The binder covers a largely hydrophobic surface of a DUF4440 domain-containing protein, where helices and strands form an aromatic-rich patch bordered by loops and a few arginines.

The target's sequence is MDDNDAWRNERRLWLEGSDPYRELLDEDCIMAFPAPVGLLRGRSVIIRSLQGIPRWEHLTISEKVMSRIGENFIVLGYLAEARRAEGGPYAACCTSTYHGVGADWKLIQHQHTPVD

The binder, a nanobody numbered sequentially rather than by an antibody scheme, starts as QVQLQESGGGLVQPGSSLRLSCAASGFTFDDYWMAWVRQAPGKGPEWVSSIIFDDSLKWYATSVKGRFSISRDNPSKTLYLQMNSLRPEDSAVYYCARFHLGFGPTDIDYRGQGTQVTVSS

The two are predicted to dock like this:
């Protein structure tokens, strides 16, 4: 997975419905969100939690950093600035970890640290 | 029309227990995550606990973990909060809240009118 593909996949997880989650999430993906949620584990639980929920309408990804460990791990770090149709702006520092075997890349970790 | 109605609050002594109830109507209760939020006088809202669509996943604020228990009964469209070992700092208006979750933060889209809990000697 090249750098542009990784950032494109990250944007899809914010902006699109459940299809990128079915495609990209590892079965045992762990996500950490601020209150009132917390830790979520499992692709099925994460996909179910999105049912009937509006997607983000706008997303700006900035302060991009990337770490690669061998040919099998990509870690993304970024500042997200996002807005839904109804609701105030949201900003968070995020990380995502992708694990790859050959051409098969899956998200294994995602988290938010809200800013202001 | 979405309605959430909290009940079960009251004036109790420290160390007491209370069970709050929230009756939901006007939406498909089983499709939503639910939460309890509280607000003490002169303070902003504080999240207390959340529960996923069923009883399989629950989260608690550090200040209440081990003392409070959230549950739901989907057939009766009712959310509960069992509050044990109550302390004066638990005094607040408690709100039942419906929210939705996406990739990102969650917003409360509806809450009830609240029920007062007062813990005082």
């Amino acid at each position: 997975m090249d750098d542009n593909d990784a950032w494109r996949n990250e944007r899809r997880l914010w902006l699109e419905g459940s299809d990128p989650y079915r495609e990209l999430l590892d079965e045992d993906c762990i996500m950490a969100f601020p209150a009132p949620v917390g830790l979520l584990r499992g692709r099925s639980v994460i996909i179910r939690s999105l049912q009937g929920i509006p997607r983000w309408e706008h997303l700006t990804i900035s302060e991009k950093v990337m770490s690669r460990i061998g040919e099998n791990f990509i870690v993304l770090g970024y500042l997200a600035e996002a807005r839904r149709a109804e609701g105030g702006p949201y900003a968070a520092c995020c990380t995502s970890t992708y694990h790859g075997v050959g051409a098969d890349w899956k998200l294994i970790q995602h988290q938010h640290t809200p800013v202001d | 029309q979405v309605q959430l109605q909290e009940s079960g609050g009251g004036l109790v002594q420290p160390g007491s227990s209370l069970r709050l109830s929230c009756a939901a109507s006007g939406f498909t209760f089983d499709d939503y995550w639910m939460a309890w939020v509280r607000q003490a006088p002169g303070k902003g809202p504080e999240w207390v606990s959340s529960i996923i669509f069923d009883d399989s996943l629950k989260w608690y604020a550090t200040s209440v973990k081990g003392r409070f228990s959230i549950s739901r009964d989907n057939p009766s469209k009712t959310l509960y909060l069992q509050m044990n070992s109550l302390r004066p700092e638990d005094s607040a208006v408690y709100y039942c809240a419906r929210f939705h979750l996406g990739f990102g933060p969650t917003d409360i889209d509806y809450r009830g009118q609240g029920t007062q809990v007062t813990v005082s000697s």

All structures and changes in binding here come from computation, not experiment. Each mutant is built on the baseline, the best design so far, and compared with it. Mutations are always in the binder, whose binding loops are CDR1, CDR2 and CDR3.

In CDR3, G102 only grazes target L50, I53, R55 and R84. What does G102A do?

It is predicted to strengthen binding and enters the baseline. The alanine's backbone hydrogen-bonds to target R84, and binder L57, F103 and I108 gain contacts. The methyl group may steer the flexible loop into a useful shape.

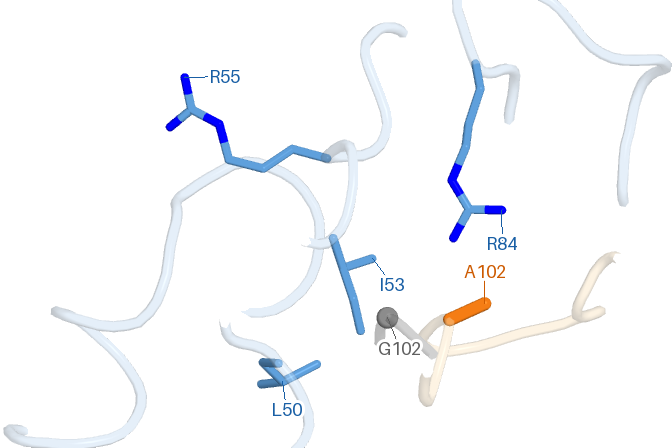
G102A beside target L50, I53, R55 and R84, with the old side chain gray, the new one orange and target residues blue. Only one of the repeated predictions is pictured each time, with dashes for its possible hydrogen bonds; the discussion ignores those that don't recur across predictions.

F103 in CDR3 nestles among target L13, W14, Y21, M31, F33, H110 and H112, its backbone hydrogen-bonded to W56. How does F103T fare?

Predicted binding hardly changes, and the baseline stands. Threonine rests against target W56 alone, and the contacts do not explain why losing so much packing costs so little.

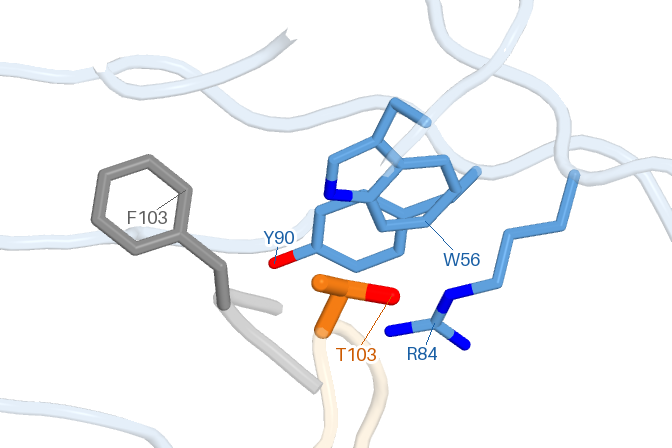
F103T near target W56, R84 and Y90, with the old binder overlaid on the new pose.

CDR2's F53 lies against target R48 and S49. What follows from F53T?

The mutation is predicted to weaken binding. Threonine scarcely reaches target R48, probably because it lacks a broad ring to lay along the arginine.

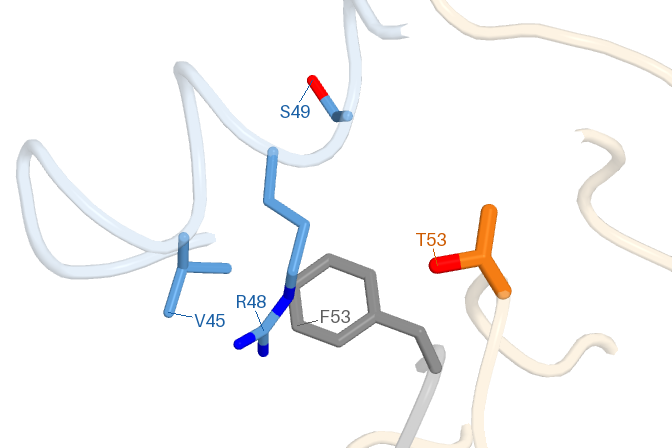
F53T with target V45, R48 and S49.

What about P105I, where a CDR3 proline sits against target W56 and Y90?

Weaker binding is predicted. Isoleucine leaves target W56 and only brushes Y90, suggesting that proline's compact ring fits these aromatics better than a branched chain does.

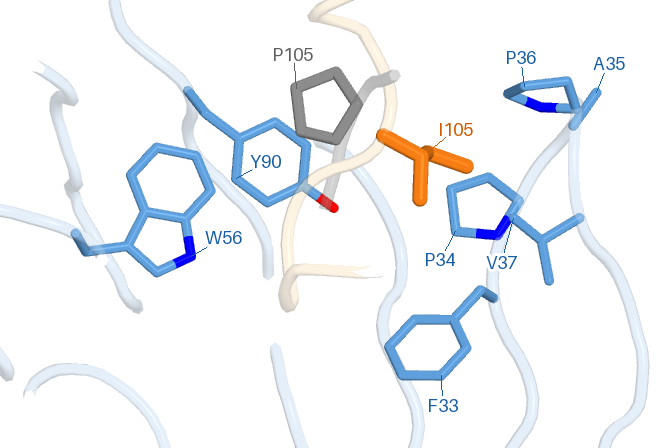
P105I with target residues including P36, W56 and Y90.

H100 in CDR3 touches target I53. Does H100F make a difference?

Modelled binding stays about level, so histidine remains. Phenylalanine meets target I53 and P54, but binder L57 and F103 lose contacts, perhaps offsetting the gains.

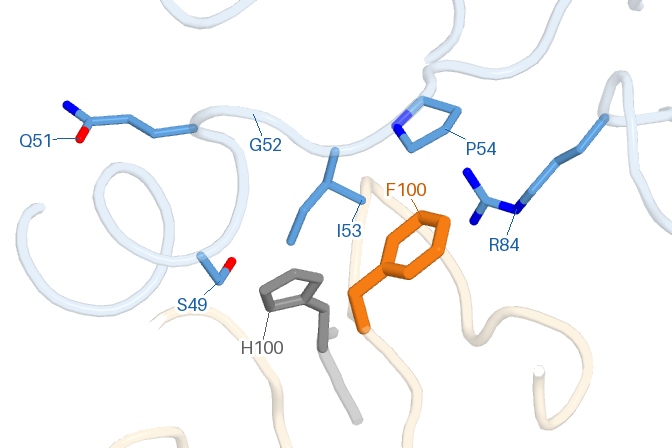
H100F near target G52, I53 and P54.

And if that histidine beside target I53 becomes arginine, in H100R?

This mutation is predicted to strengthen binding and is carried forward. Arginine still leans on target I53 and forms no salt bridge, so the contacts leave the gain unexplained.

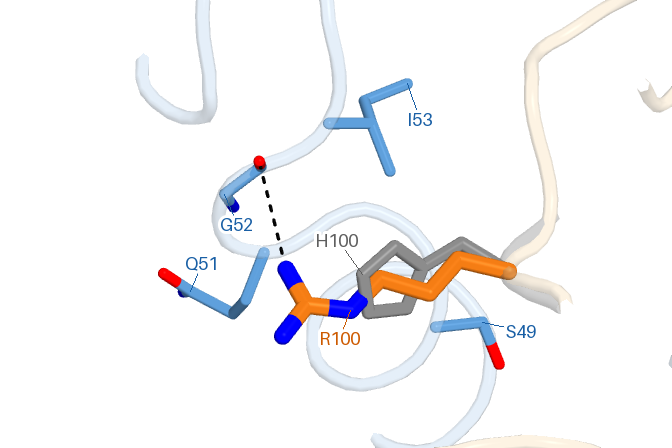
H100R with target S49, Q51, G52 and I53.

CDR3's G104 skims target F33, W56, Y90 and H112. What happens when G104M gives it a side chain?

Binding is predicted to weaken. Methionine presses against target W56 and Y90, but binder F103 loses target L13 and its hydrogen bond to W56. The bulk probably displaces the loop.

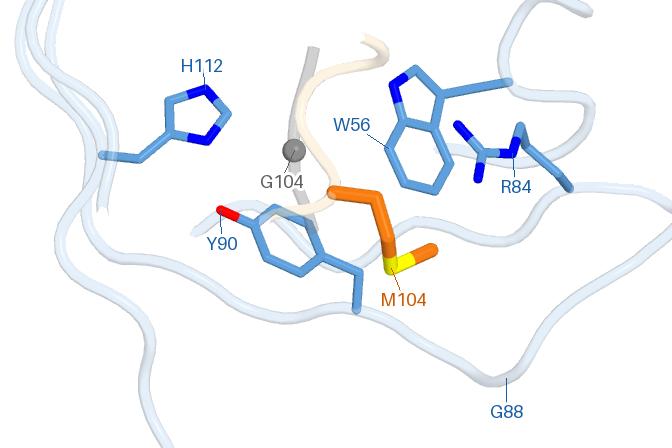
G104M among target W56, R84, Y90 and H112.

D107 in CDR3 has no lasting contact with the target in this baseline. What does D107E bring?

Predicted binding is essentially unchanged, and aspartate stays. Glutamate finds no stable partner either, which may be why its extra length matters little.

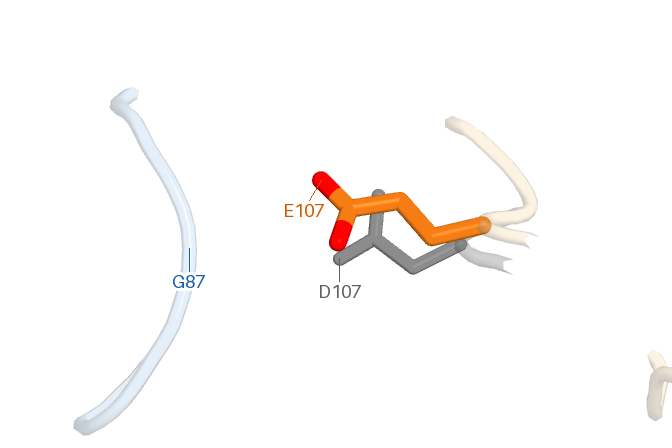
D107E and target G87.

I52 in CDR2 lies just within reach of target L40, V45 and S49. How does I52R compare?

It is predicted to weaken binding. Arginine meets target V45, but binder W59 shifts from target G38 and L40 toward A35 and P36. A long, charged chain may disturb this nonpolar packing.

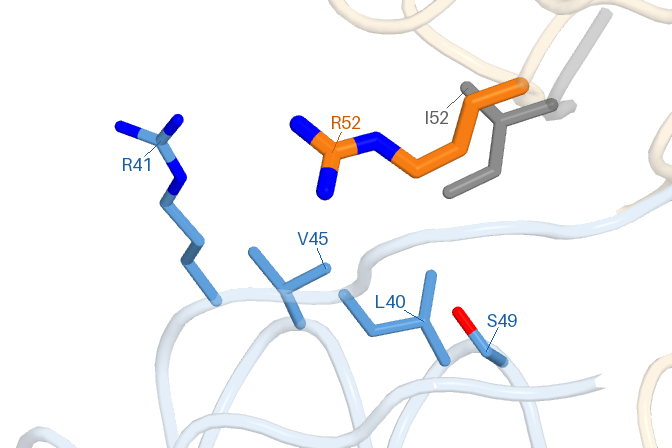
I52R with target L40, R41, V45 and S49.

S50 in CDR2 hydrogen-bonds to the backbone of target P36. What is the effect of S50I?

The prediction is weaker binding. Isoleucine touches target P36 but has no hydroxyl for the bond, and binder W59 loses packing against target V37 and G38. Both the missing bond and crowding may contribute.

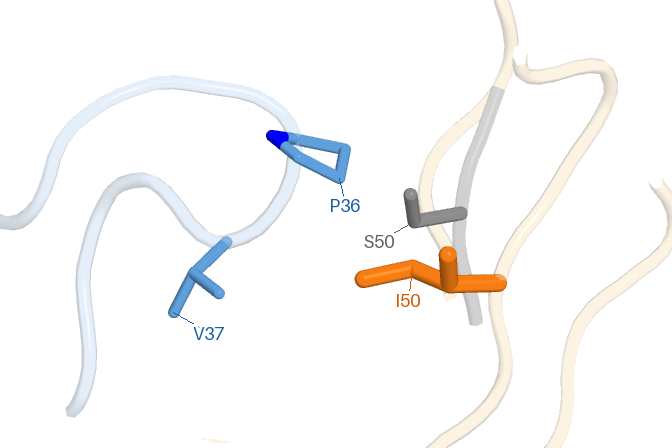
S50I beside target P36 and V37.

CDR1's W33 contacts target V37, L40 and S49. What comes of the smaller ring in W33F?

The mutation is predicted to strengthen binding and joins the baseline. Phenylalanine keeps only target S49, while binder F99 reaches target V37, binder I108 reaches target P36, and binder R100 hydrogen-bonds to the backbone of target Q51. Less bulk may let CDR3 settle closer.

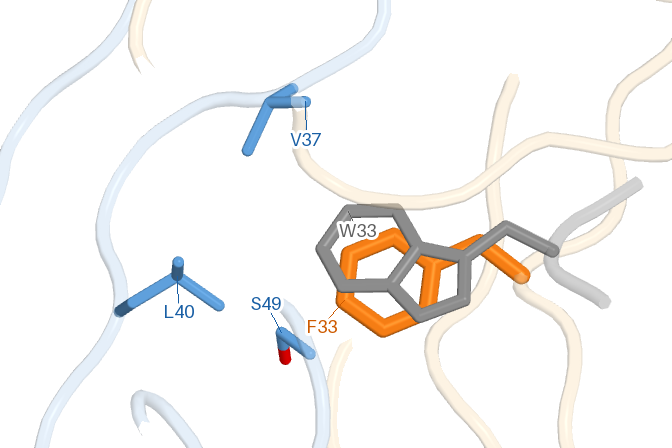
W33F with target V37, L40 and S49.

In CDR3, L101 touches target F33, V37, L40, S49 and L50, and the backbone of binder A102 bonds to target R84. What do L101F and A102G do together?

The pair is predicted to strengthen binding, and both are kept. F101 retains leucine's partners, while the G102 backbone bonds to target W56 as well as R84. The ring may fill the hydrophobic patch better while glycine lets the loop adjust, but this mutant cannot separate their effects.

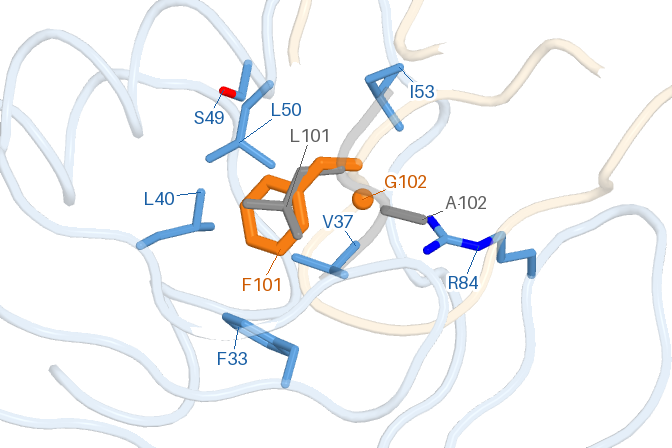
L101F and A102G near target F33, V37, L40, L50 and R84.

I108 in CDR3 rests on target P36. How does I108Y turn out?

Tyrosine is predicted to weaken binding. It keeps target P36, but binder F101 loses target S49 and L50, and binder G102 its bond to target W56. The larger side chain may pull the loop out of position.

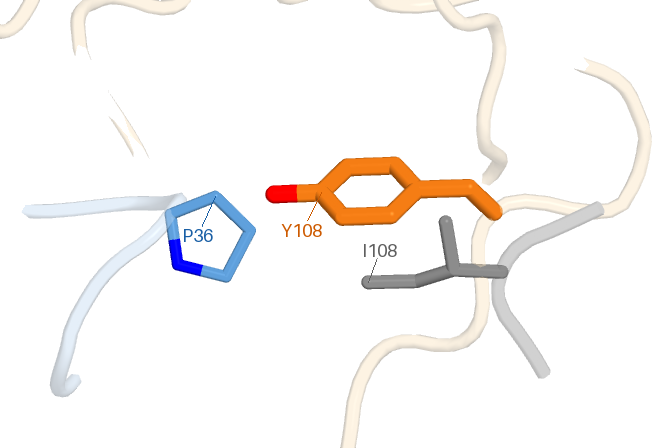
I108Y beside target P36.

CDR2's F53 covers target R48 and S49, while CDR3's P105 meets target W56 and Y90 and bonds through its backbone to R84. What results from combining F53P and P105S?

Together they are predicted to weaken binding. Binder P53 holds no consistent contact, and S105 keeps only target W56. Either loss could matter, given the earlier single mutations at these positions.

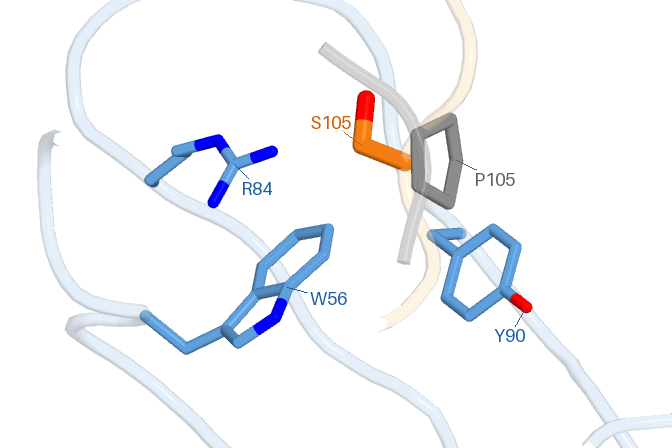
P105S with target W56, R84 and Y90.

Binder F101 sits against target F33, V37, L40, S49 and L50. What if F101L restores the original CDR3 leucine?

The reversal is predicted to weaken binding. Leucine keeps target F33, V37 and L40 and gains a backbone hydrogen bond to S49, but no longer packs against S49 or L50. This isolates a benefit of phenylalanine when glycine follows it, probably from fuller filling of the patch.

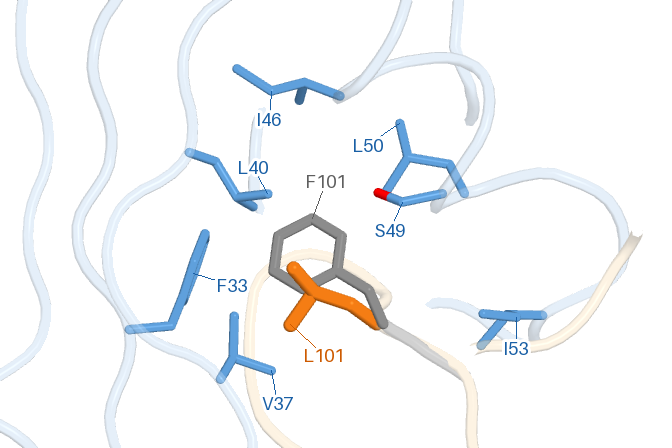
F101L among target F33, V37, L40, S49 and L50.

In CDR3, F99 touches target P36 and V37, and F103 occupies the patch around target W14 and Y21. How does a mutant with F99I and F103W fare?

Its predicted binding is far weaker. I99 loses target V37, and W103 loses target F33 and H112 while keeping its other partners. Isoleucine may be too short or tryptophan too large, but neither can be blamed alone.

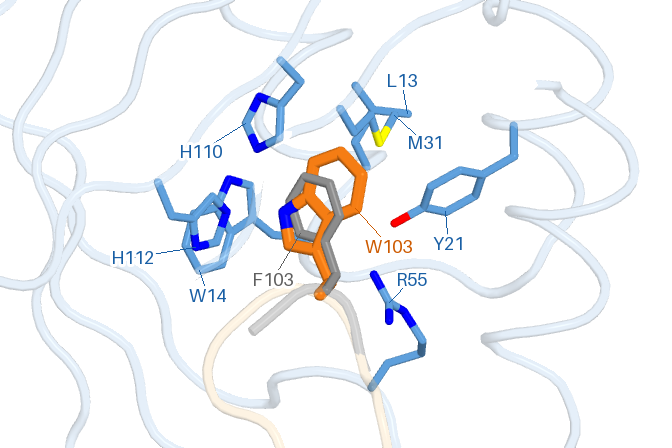
F103W near target L13, W14, Y21, M31 and H110.

G104 in CDR3 lightly touches target F33, W56, R84, Y90 and H112. What does G104L do?

It is predicted to weaken binding sharply. Leucine meets target Y90, but binder G102 loses its bonds to target W56 and R84, and binder F103 loses target L13. As with methionine, there seems to be too little room for a bulky side chain.

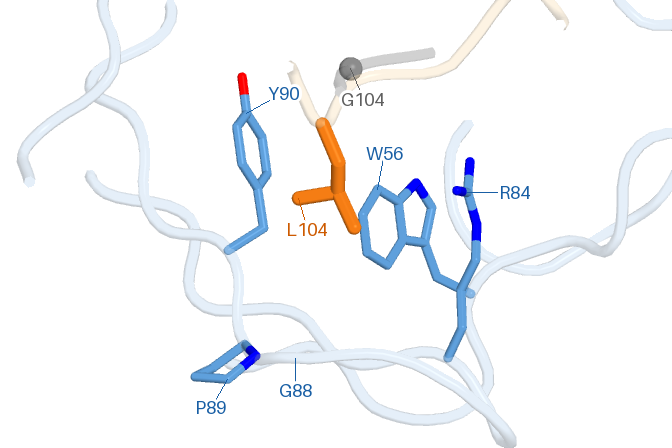
G104L near target W56, R84 and Y90, with the old binder overlaid on the new pose.

What happens with I108H, which replaces the CDR3 isoleucine lying on target P36?

Binding is expected to weaken. Histidine only grazes target P36, and binder F101 and P105 lose contacts. As tyrosine also suggests, an aliphatic side chain may support this loop better than a polar ring.

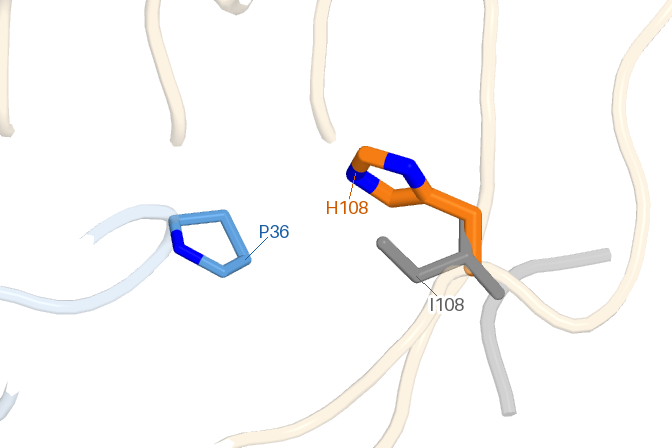
I108H beside target P36.

The best design carries W33F, H100R and L101F, with position 102 back to glycine, and is predicted to bind far more strongly than the start, through a confidently modelled interface.

Its sequence is QVQLQESGGGLVQPGSSLRLSCAASGFTFDDYFMAWVRQAPGKGPEWVSSIIFDDSLKWYATSVKGRFSISRDNPSKTLYLQMNSLRPEDSAVYYCARFRFGFGPTDIDYRGQGTQVTVSS

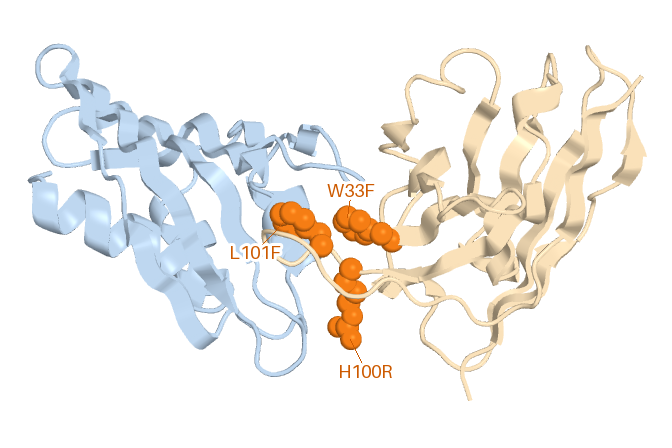
The final complex, with the target pale blue, the binder pale orange and side chains that differ from the start as orange spheres.

The predictions favor a binder whose CDR3 fits closely along this target's hydrophobic surface. That means phenylalanine at binder position 101 against target V37, L40 and L50, glycine at 104, and proline at 105 against target W56 and Y90. Binder position 102 works with a small residue whose backbone bonds to target R84, while arginine is preferred at 100 and isoleucine at 108. Binder F103 makes extensive contacts, although threonine does about as well in an earlier baseline.

Outside CDR3, the predictions favor phenylalanine over tryptophan at binder position 33, an aromatic ring at 53 for target R48, and serine at 50 for the backbone of target P36. Binder W47, W59 and F99 also line the target's A35 to L40 stretch, though none is tested alone. The changes to avoid in the binder are bulk at 50 or 104, arginine at 52, polar rings at 108, loss of the rings at 53 or 105, and F99I combined with F103W.